# Fitting a nanobody to a Pseudomonas response regulator domain

How can a binder grip a surface where greasy side chains sit among carboxylates? Covering a leucine is usually favourable, but covering a glutamate strips away water that polar partners must replace. The largely helical, acidic site on this target, a response regulatory domain-containing protein from Pseudomonas, poses both problems at once.

Target sequence: METIVVVEDETLVLELLVEILEDFGYHVRAFATADEAWQHIVNRPFPLKLLITDLQMPGDIDGVELVNRVHTRNPETPVIVASGFHGAANSLCDKKVHWLGKPFSMDKLKGICEKLAPPTQA

Starting nanobody: EVQLVESGGGLVQPGGSLRLSCAASGFTLSLYYTSWVRQAPGKGLEWIGRIGLLGFTRYNPSLKSLVTISRDNSKNTLYLQMNSLRAEDTATYYCARNKPYYSSRDDWNFEYWGQGTTVTVSS

Modelled complex:
Amino acid sequence: METIVVVEDETLVLELLVEILEDFGYHVRAFATADEAWQHIVNRPFPLKLLITDLQMPGDIDGVELVNRVHTRNPETPVIVASGFHGAANSLCDKKVHWLGKPFSMDKLKGICEKLAPPTQA
Amino acid sequence: EVQLVESGGGLVQPGGSLRLSCAASGFTLSLYYTSWVRQAPGKGLEWIGRIGLLGFTRYNPSLKSLVTISRDNSKNTLYLQMNSLRAEDTATYYCARNKPYYSSRDDWNFEYWGQGTTVTVSS
Repeated sequence: METIVVVEDETLVLELLVEILEDFGYHVRAFATADEAWQHIVNRPFPLKLLITDLQMPGDIDGVELVNRVHTRNPETPVIVASGFHGAANSLCDKKVHWLGKPFSMDKLKGICEKLAPPTQA
Repeated sequence: EVQLVESGGGLVQPGGSLRLSCAASGFTLSLYYTSWVRQAPGKGLEWIGRIGLLGFTRYNPSLKSLVTISRDNSKNTLYLQMNSLRAEDTATYYCARNKPYYSSRDDWNFEYWGQGTTVTVSS
């Protein structure tokens, strides 16, 4: 079953994102740290459908490193990076990495997700 | 102390309707996924559906047309509306709180359960 991975260190925000993404029709695995997300990703038998991650997170690796590791393994993996506007230096320069400025609406999140990884019909 | 107390069960005729309640205490319902589960006599557990923090619901596909889950945040109470009841809907009905980091692949990830309320569908 195709699953997206969501990484967000604030637990309440993470739970809300899971609910929203499931309402959009996705199967979701959620992690509070990039370290845990990476362990899950490396043990998968098949490619990750979509990664949604923040950049600033506690742990041994952060969101930037997580994205780098995911793309080293499979450059075609779609990635949404949710970040505050103050940190963005570049617009999207790779169609596999999409920047989503915080705060963002549910409609904006849905549009990007559907473009990058259309949900499998249940 | 976290508690979930189901009520509203009883005897109902085939084709009838019933609304079950689950009063929650020790936590705020709208901060957790919560689910309804049932167990028919001599059978295993069957997941009915869940409601999330924003109030979005997901149902067991085989039961979707018969049930509706709702929540009243002011009363901290979860509801299960059941319609067009059949003899096979005879069961003990439980509400349960899901563990944090819930996802659709883990519908059975529960940390607290109620004691259940029994529904009997019979002529």

All structures and binding outcomes here are computed, not measured. Numbering is sequential along each chain and follows no antibody scheme. Each trial changes the current lead, initially the starting nanobody, which has no reliably modelled position on the target.

## Trial 1: F56→R + S103→G + W108→Y

Q: Does F56→R + S103→G + W108→Y favour or disfavour binding?

A: It is predicted to disfavour binding. CDR2 trades a ring for a positive charge, while CDR3 gains flexibility and a smaller aromatic. Neither design docks convincingly, so contacts cannot explain the loss.

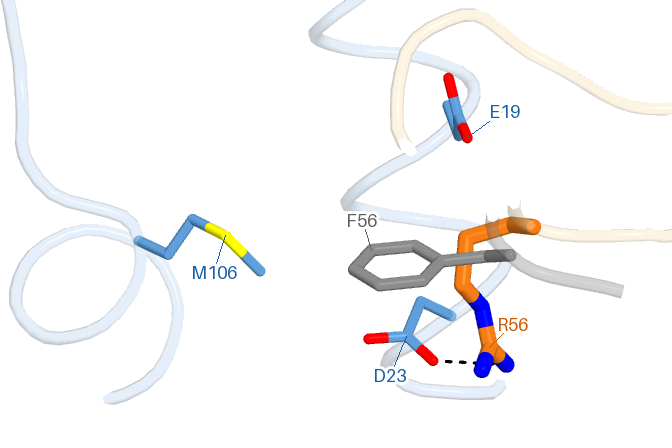
F56→R with target E19, D23 and M106; close-ups show the old side chain in gray, the new in orange and target residues in blue. These views use one predicted model apiece and draw its polar contacts as dashes; the description keeps to bonds found in a majority of the models.

## Trial 2: P100→N + Y101→Q

Q: What does P100→N + Y101→Q do to affinity?

A: It reduces predicted affinity. Polar amides replace a rigid proline and an aromatic ring in CDR3, and the binder's placement stays uncertain.

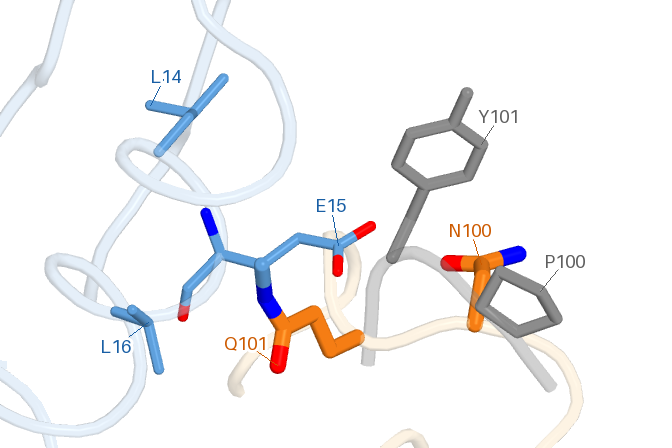
P100→N + Y101→Q with target L14, E15 and L16, the old binder overlaid on the new pose.

## Trial 3: L53→N + F56→W + Y102→R

Q: Would L53→N + F56→W + Y102→R strengthen the binder's grip?

A: No, the modelled grip weakens. CDR2 gains an amide and a larger ring, and CDR3 a positive charge, but no dependable interface emerges to explain why.

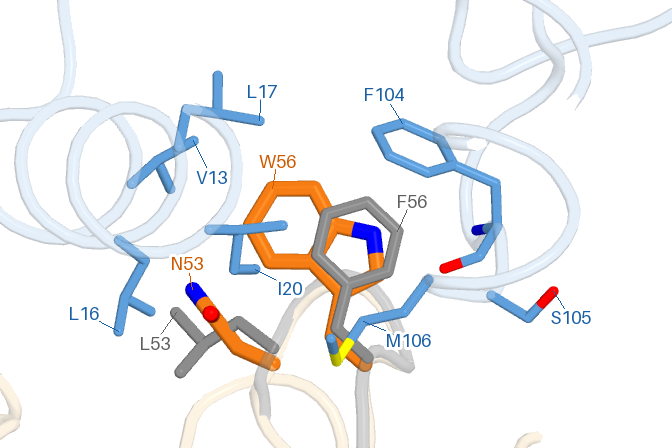
L53→N + F56→W with target L16, I20 and F104, the old binder overlaid.

## Trial 4: L31→I + G52→A

Q: Is binding favoured or disfavoured by L31→I + G52→A?

A: Disfavoured, according to the prediction. These changes merely move a branch point in CDR1 and add a methyl group in CDR2. The binding geometry remains unresolved.

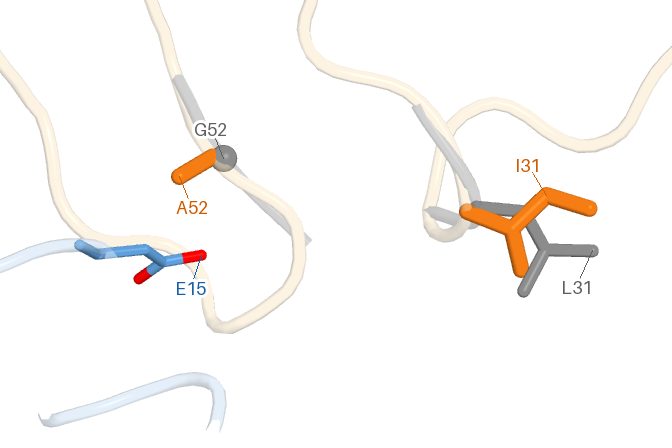
L31→I + G52→A with target E15, the old binder overlaid.

## Trial 5: R50→E + G52→K + R105→D

Q: How does R50→E + G52→K + R105→D affect affinity?

A: Computed affinity falls. An arginine turns acidic in each of CDR2 and CDR3, outweighing the added lysine. That shift may suit an acidic site poorly, though no trustworthy pose supports the inference.

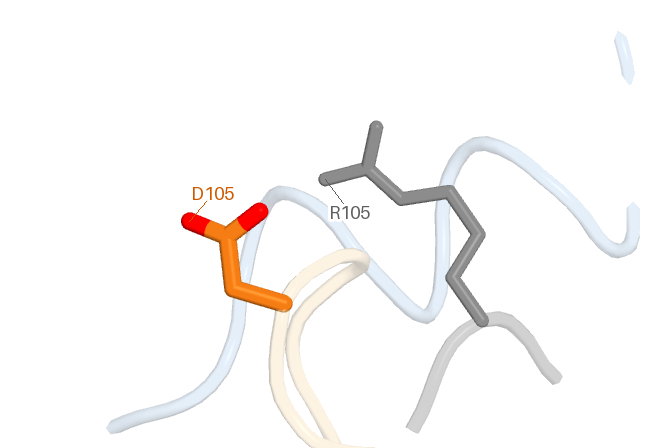
R105→D with the old binder overlaid and no target residue near enough to draw.

## Trial 6: G52→S + S103→G

Q: Would G52→S + S103→G tighten the hold on the target?

A: No, the predicted hold loosens. CDR2 loses a flexible glycine and CDR3 gains one, without settling the binder into place.

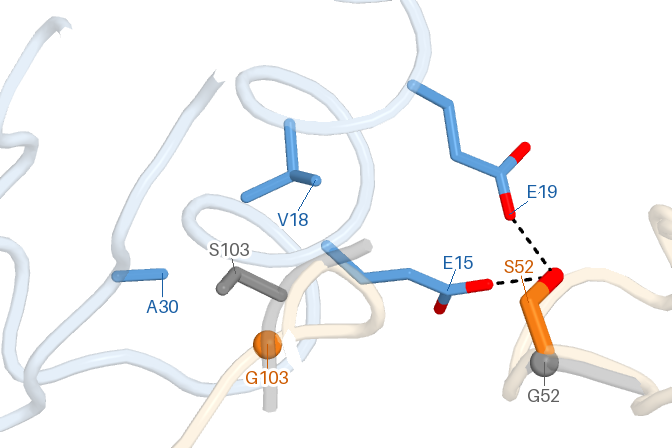
G52→S + S103→G with target E15, V18, E19 and A30, the old binder overlaid.

## Trial 7: G52→R + Y101→S

Q: Does G52→R + Y101→S help or hinder binding?

A: It is expected to hinder binding. CDR2 gains a long cation and CDR3 loses a ring. Arginine can pair with carboxylates, but no such pairing can be established here.

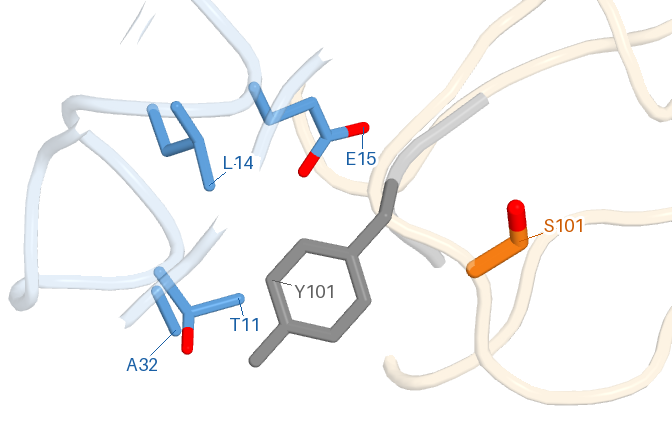
Y101→S with target T11, L14, E15 and A32.

## Trial 8: G52→K + L53→S

Q: What happens to affinity with G52→K + L53→S?

A: Predicted affinity drops, again without a reliable pose. Each replacement of binder G52 accompanies a loss, so CDR2 may need glycine's small size or flexibility, although none is tested alone.

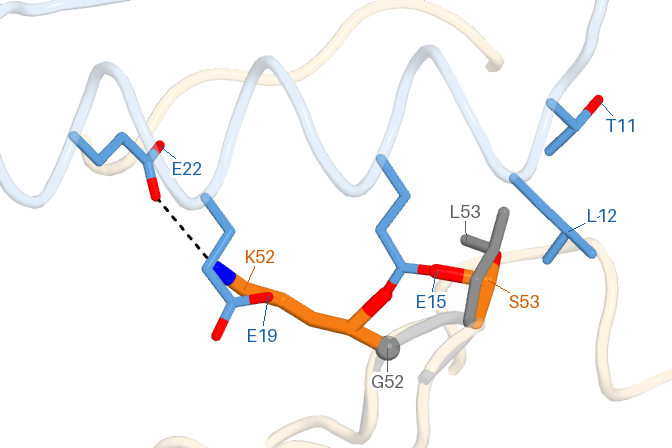
G52→K + L53→S with target L12, E15, E19 and E22, the old binder overlaid.

## Trial 9: Y33→F + Y101→W

Q: Would Y33→F + Y101→W strengthen the grip?

A: No, modelled binding stays roughly where it is. Both positions, in CDR1 and CDR3, remain aromatic, and docking remains uncertain. The starting nanobody is still the current lead.

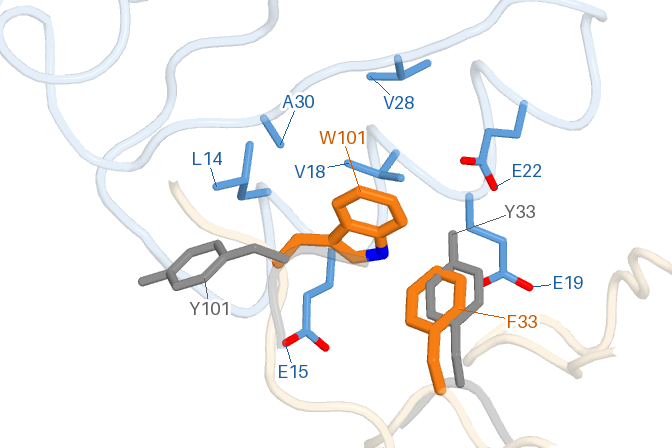
Y33→F + Y101→W with target E15, V18, E19 and A30.

## Trial 10: F56→I + Y101→V

Q: Does F56→I + Y101→V favour or disfavour binding?

A: It is predicted to favour binding, and both changes enter the current lead. A defined pose now appears. In CDR2, I56 rests against target E19 and D23, and its backbone hydrogen-bonds to E19. In CDR3, V101 nestles among target L14, E15, V18 and A30, with a backbone hydrogen bond to E15.

Compact, branched side chains may help both loops settle where their backbones can satisfy the carboxylates. The trial cannot divide the credit between them.

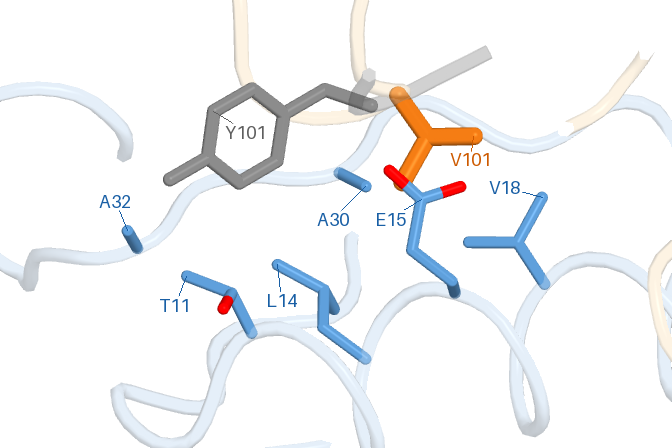
Y101→V with target L14, E15, V18 and A30.

## Trial 11: R58→K + S103→G + S104→E

Q: What does R58→K + S103→G + S104→E do to affinity?

A: It raises predicted affinity greatly, and all three changes join the current lead. Neither CDR3 serine has a lasting target contact beforehand. Now G103 forms a backbone-to-backbone hydrogen bond with target A30, on a strand, and E104 lies against target R29 in a salt bridge. In CDR2, K58 gives up the hydrogen bond from R58 to the backbone of target E22.

Elsewhere, binder L31, P100 and Y102 gain packing against target L12, T11 and E36, respectively. Binder G55 loses its backbone bond to target E19, while V101 and Y102 leave target L14 and T11.

Anchoring CDR3 to the strand plausibly drives the gain. However, S103→G also appears in the losses of trials 1 and 6, so any benefit from glycine may depend on its neighbours.

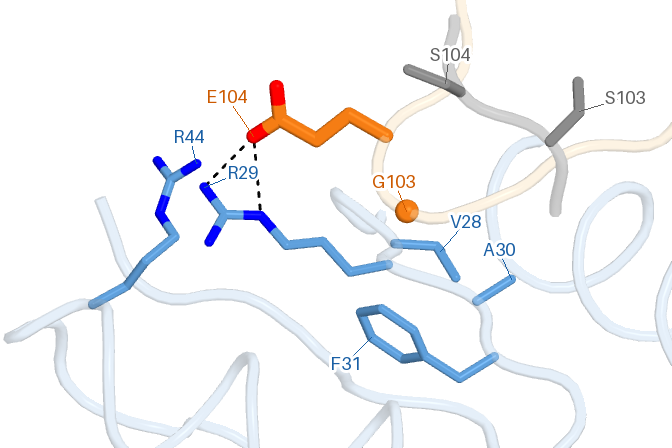
S103→G + S104→E with target V28, R29, A30 and F31, the old binder overlaid.

## Trial 12: L31→N + D106→L

Q: Would L31→N + D106→L give a firmer grip?

A: No, the predicted grip is far weaker, and the pose becomes uncertain. In the current lead, L31 of CDR1 meets target L12, whereas D106 of CDR3 has no consistent target partner. Losing the leucine pairing is a plausible cause, though D106→L could also disturb its own loop.

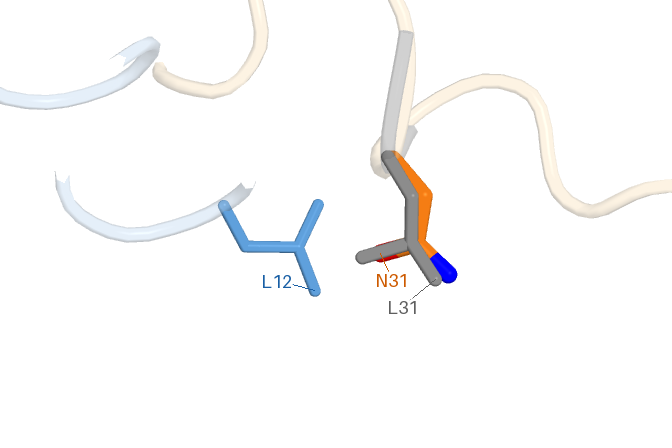
L31→N with target L12.

## Trial 13: V101→Y + Y102→D

Q: Is V101→Y + Y102→D favourable or unfavourable for binding?

A: It is predicted to be strongly unfavourable. Binder Y101 keeps valine's contacts and adds hydrogen bonds to the backbone of target V28 and A30, and binder G55 regains its bond to target E19. But where Y102 lies against target F31 and E36, D102 puts a negative charge beside E36. Repulsion and lost packing may outweigh the added bonds, and the bulkier Y101 may carry its own cost.

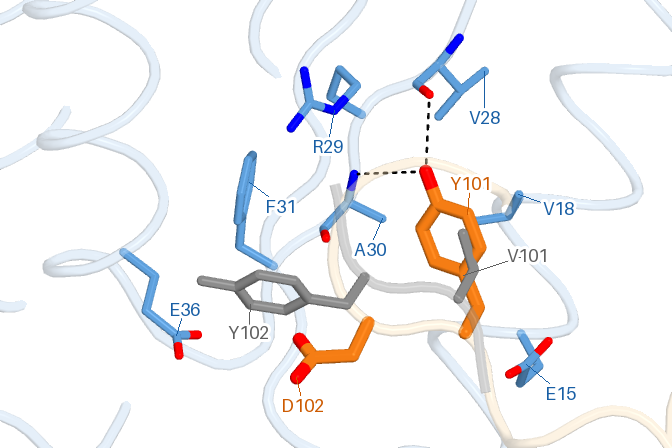
V101→Y + Y102→D with target E15, V28, A30, F31 and E36.

## Trial 14: Y33→K + G55→H

Q: How does affinity respond to Y33→K + G55→H?

A: Computed affinity falls sharply. Y33 in CDR1 covers target E19 and hydrogen-bonds to its backbone, whereas K33 only grazes target E15 and E22. In CDR2, H55 merely brushes target E19, as glycine does. Binder Y102 also loses its packing against target E36. A nearby positive charge appears to be a poor substitute for a fitted ring, although the histidine may share the blame.

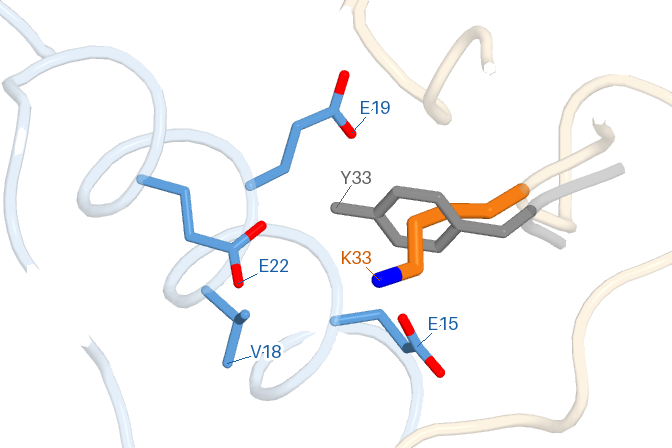
Y33→K with target E15, V18, E19 and E22.

## Trial 15: Y33→V + L54→R + R105→K

Q: Would Y33→V + L54→R + R105→K strengthen the hold?

A: No, the modelled hold weakens greatly, and no reliable pose survives. All three original residues engage the target: Y33 meets target E19, R105 forms a salt bridge with target E22, and L54 in CDR2 sits against target L16, E19 and I20 while its backbone bonds to E19. Arginine probably suits that partly greasy patch badly, but the three effects cannot be separated.

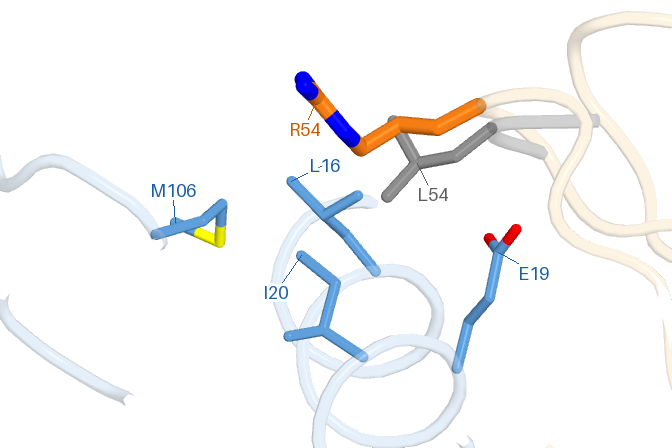
L54→R with target L16, E19, I20 and M106.

## Trial 16: Y102→K + N109→D

Q: Does Y102→K + N109→D favour or disfavour binding?

A: It heavily disfavours predicted binding, and the binder's placement becomes unclear. The tyrosine that meets target F31 and E36 is gone, while binder N109 has no persistent target contact to lose. Lysine might seem a natural partner for E36, yet designs with either charge at binder position 102 fare poorly. The new aspartate could also unsettle CDR3.

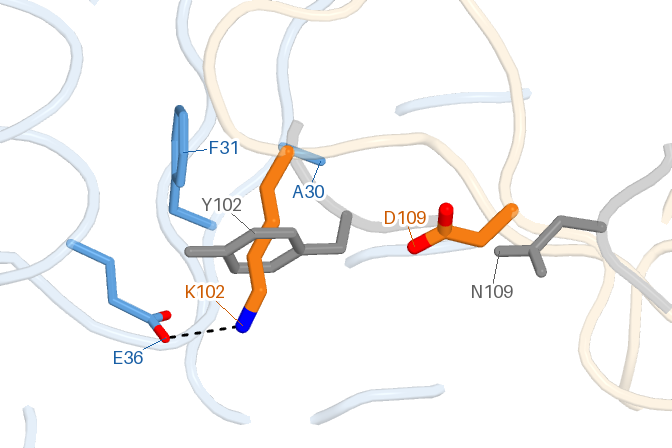
Y102→K + N109→D with target A30, F31 and E36.

## Trial 17: T34→M + Y102→N

Q: What does T34→M + Y102→N do to affinity?

A: It raises predicted affinity, and both changes enter the current lead. Position 34 in CDR1 makes no lasting target contact before or after. N102 only skims target A30, F31 and E36, giving up tyrosine's packing, while binder L53 gains contact with target L12.

These contacts do not fully explain the gain. Methionine may adjust the loops from within, or a small neutral amide may let the binder seat better. The ring at 102 is dispensable here, so its loss alone may not explain trials 13 and 16.

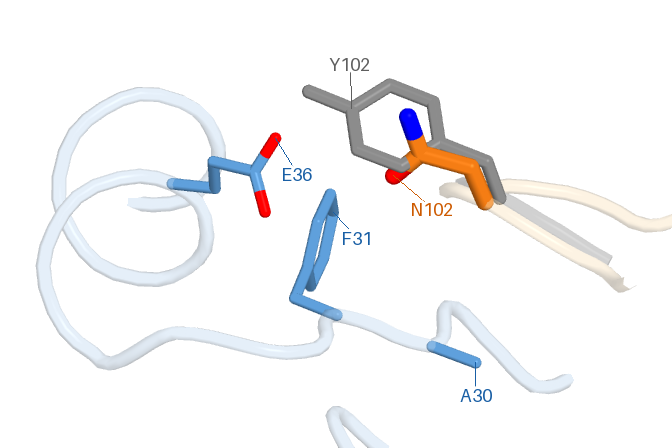
Y102→N with target A30, F31 and E36.

## The resulting design

The best design overall comes from trial 17 and carries T34→M + F56→I + R58→K + Y101→V + Y102→N + S103→G + S104→E. It is predicted to bind far better than the start, with moderate confidence in the modelled interface.

Final sequence: EVQLVESGGGLVQPGGSLRLSCAASGFTLSLYYMSWVRQAPGKGLEWIGRIGLLGITKYNPSLKSLVTISRDNSKNTLYLQMNSLRAEDTATYYCARNKPVNGERDDWNFEYWGQGTTVTVSS

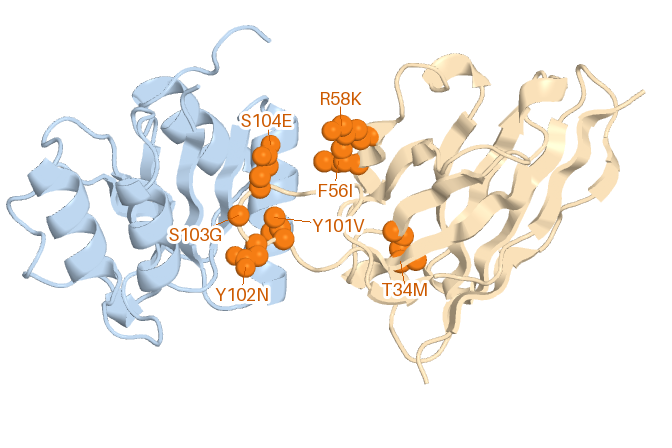
The whole final complex, with the target pale blue, the binder pale orange and side chains that differ from the start as orange spheres.

## What this target wants

Along the target's helix, the predictions favour nonpolar side chains on loops whose backbones bond to glutamates. Binder L53, L54 and I56 all make backbone hydrogen bonds to target E19, and V101 does so to target E15. The two leucines together cover target L12, L16 and I20. Binder L31, aromatic Y33 and P100 add packing against target L12, E19 and T11, respectively.

The predictions also favour charges with specific partners. In the final model, binder R50 pairs with target E22, R105 with target E15 (having shifted from E22), and E104 with target R29. Beside that last pair, binder G103 bonds to the target's strand at A30, and a neutral residue is preferred at binder position 102.

The modelled losses argue against replacing binder G52, putting polar or charged groups at 31, 53 or 54, removing the ring at 33, charging 102, or making 50 and 105 acidic. Because every trial combines changes, each of these preferences remains an inference.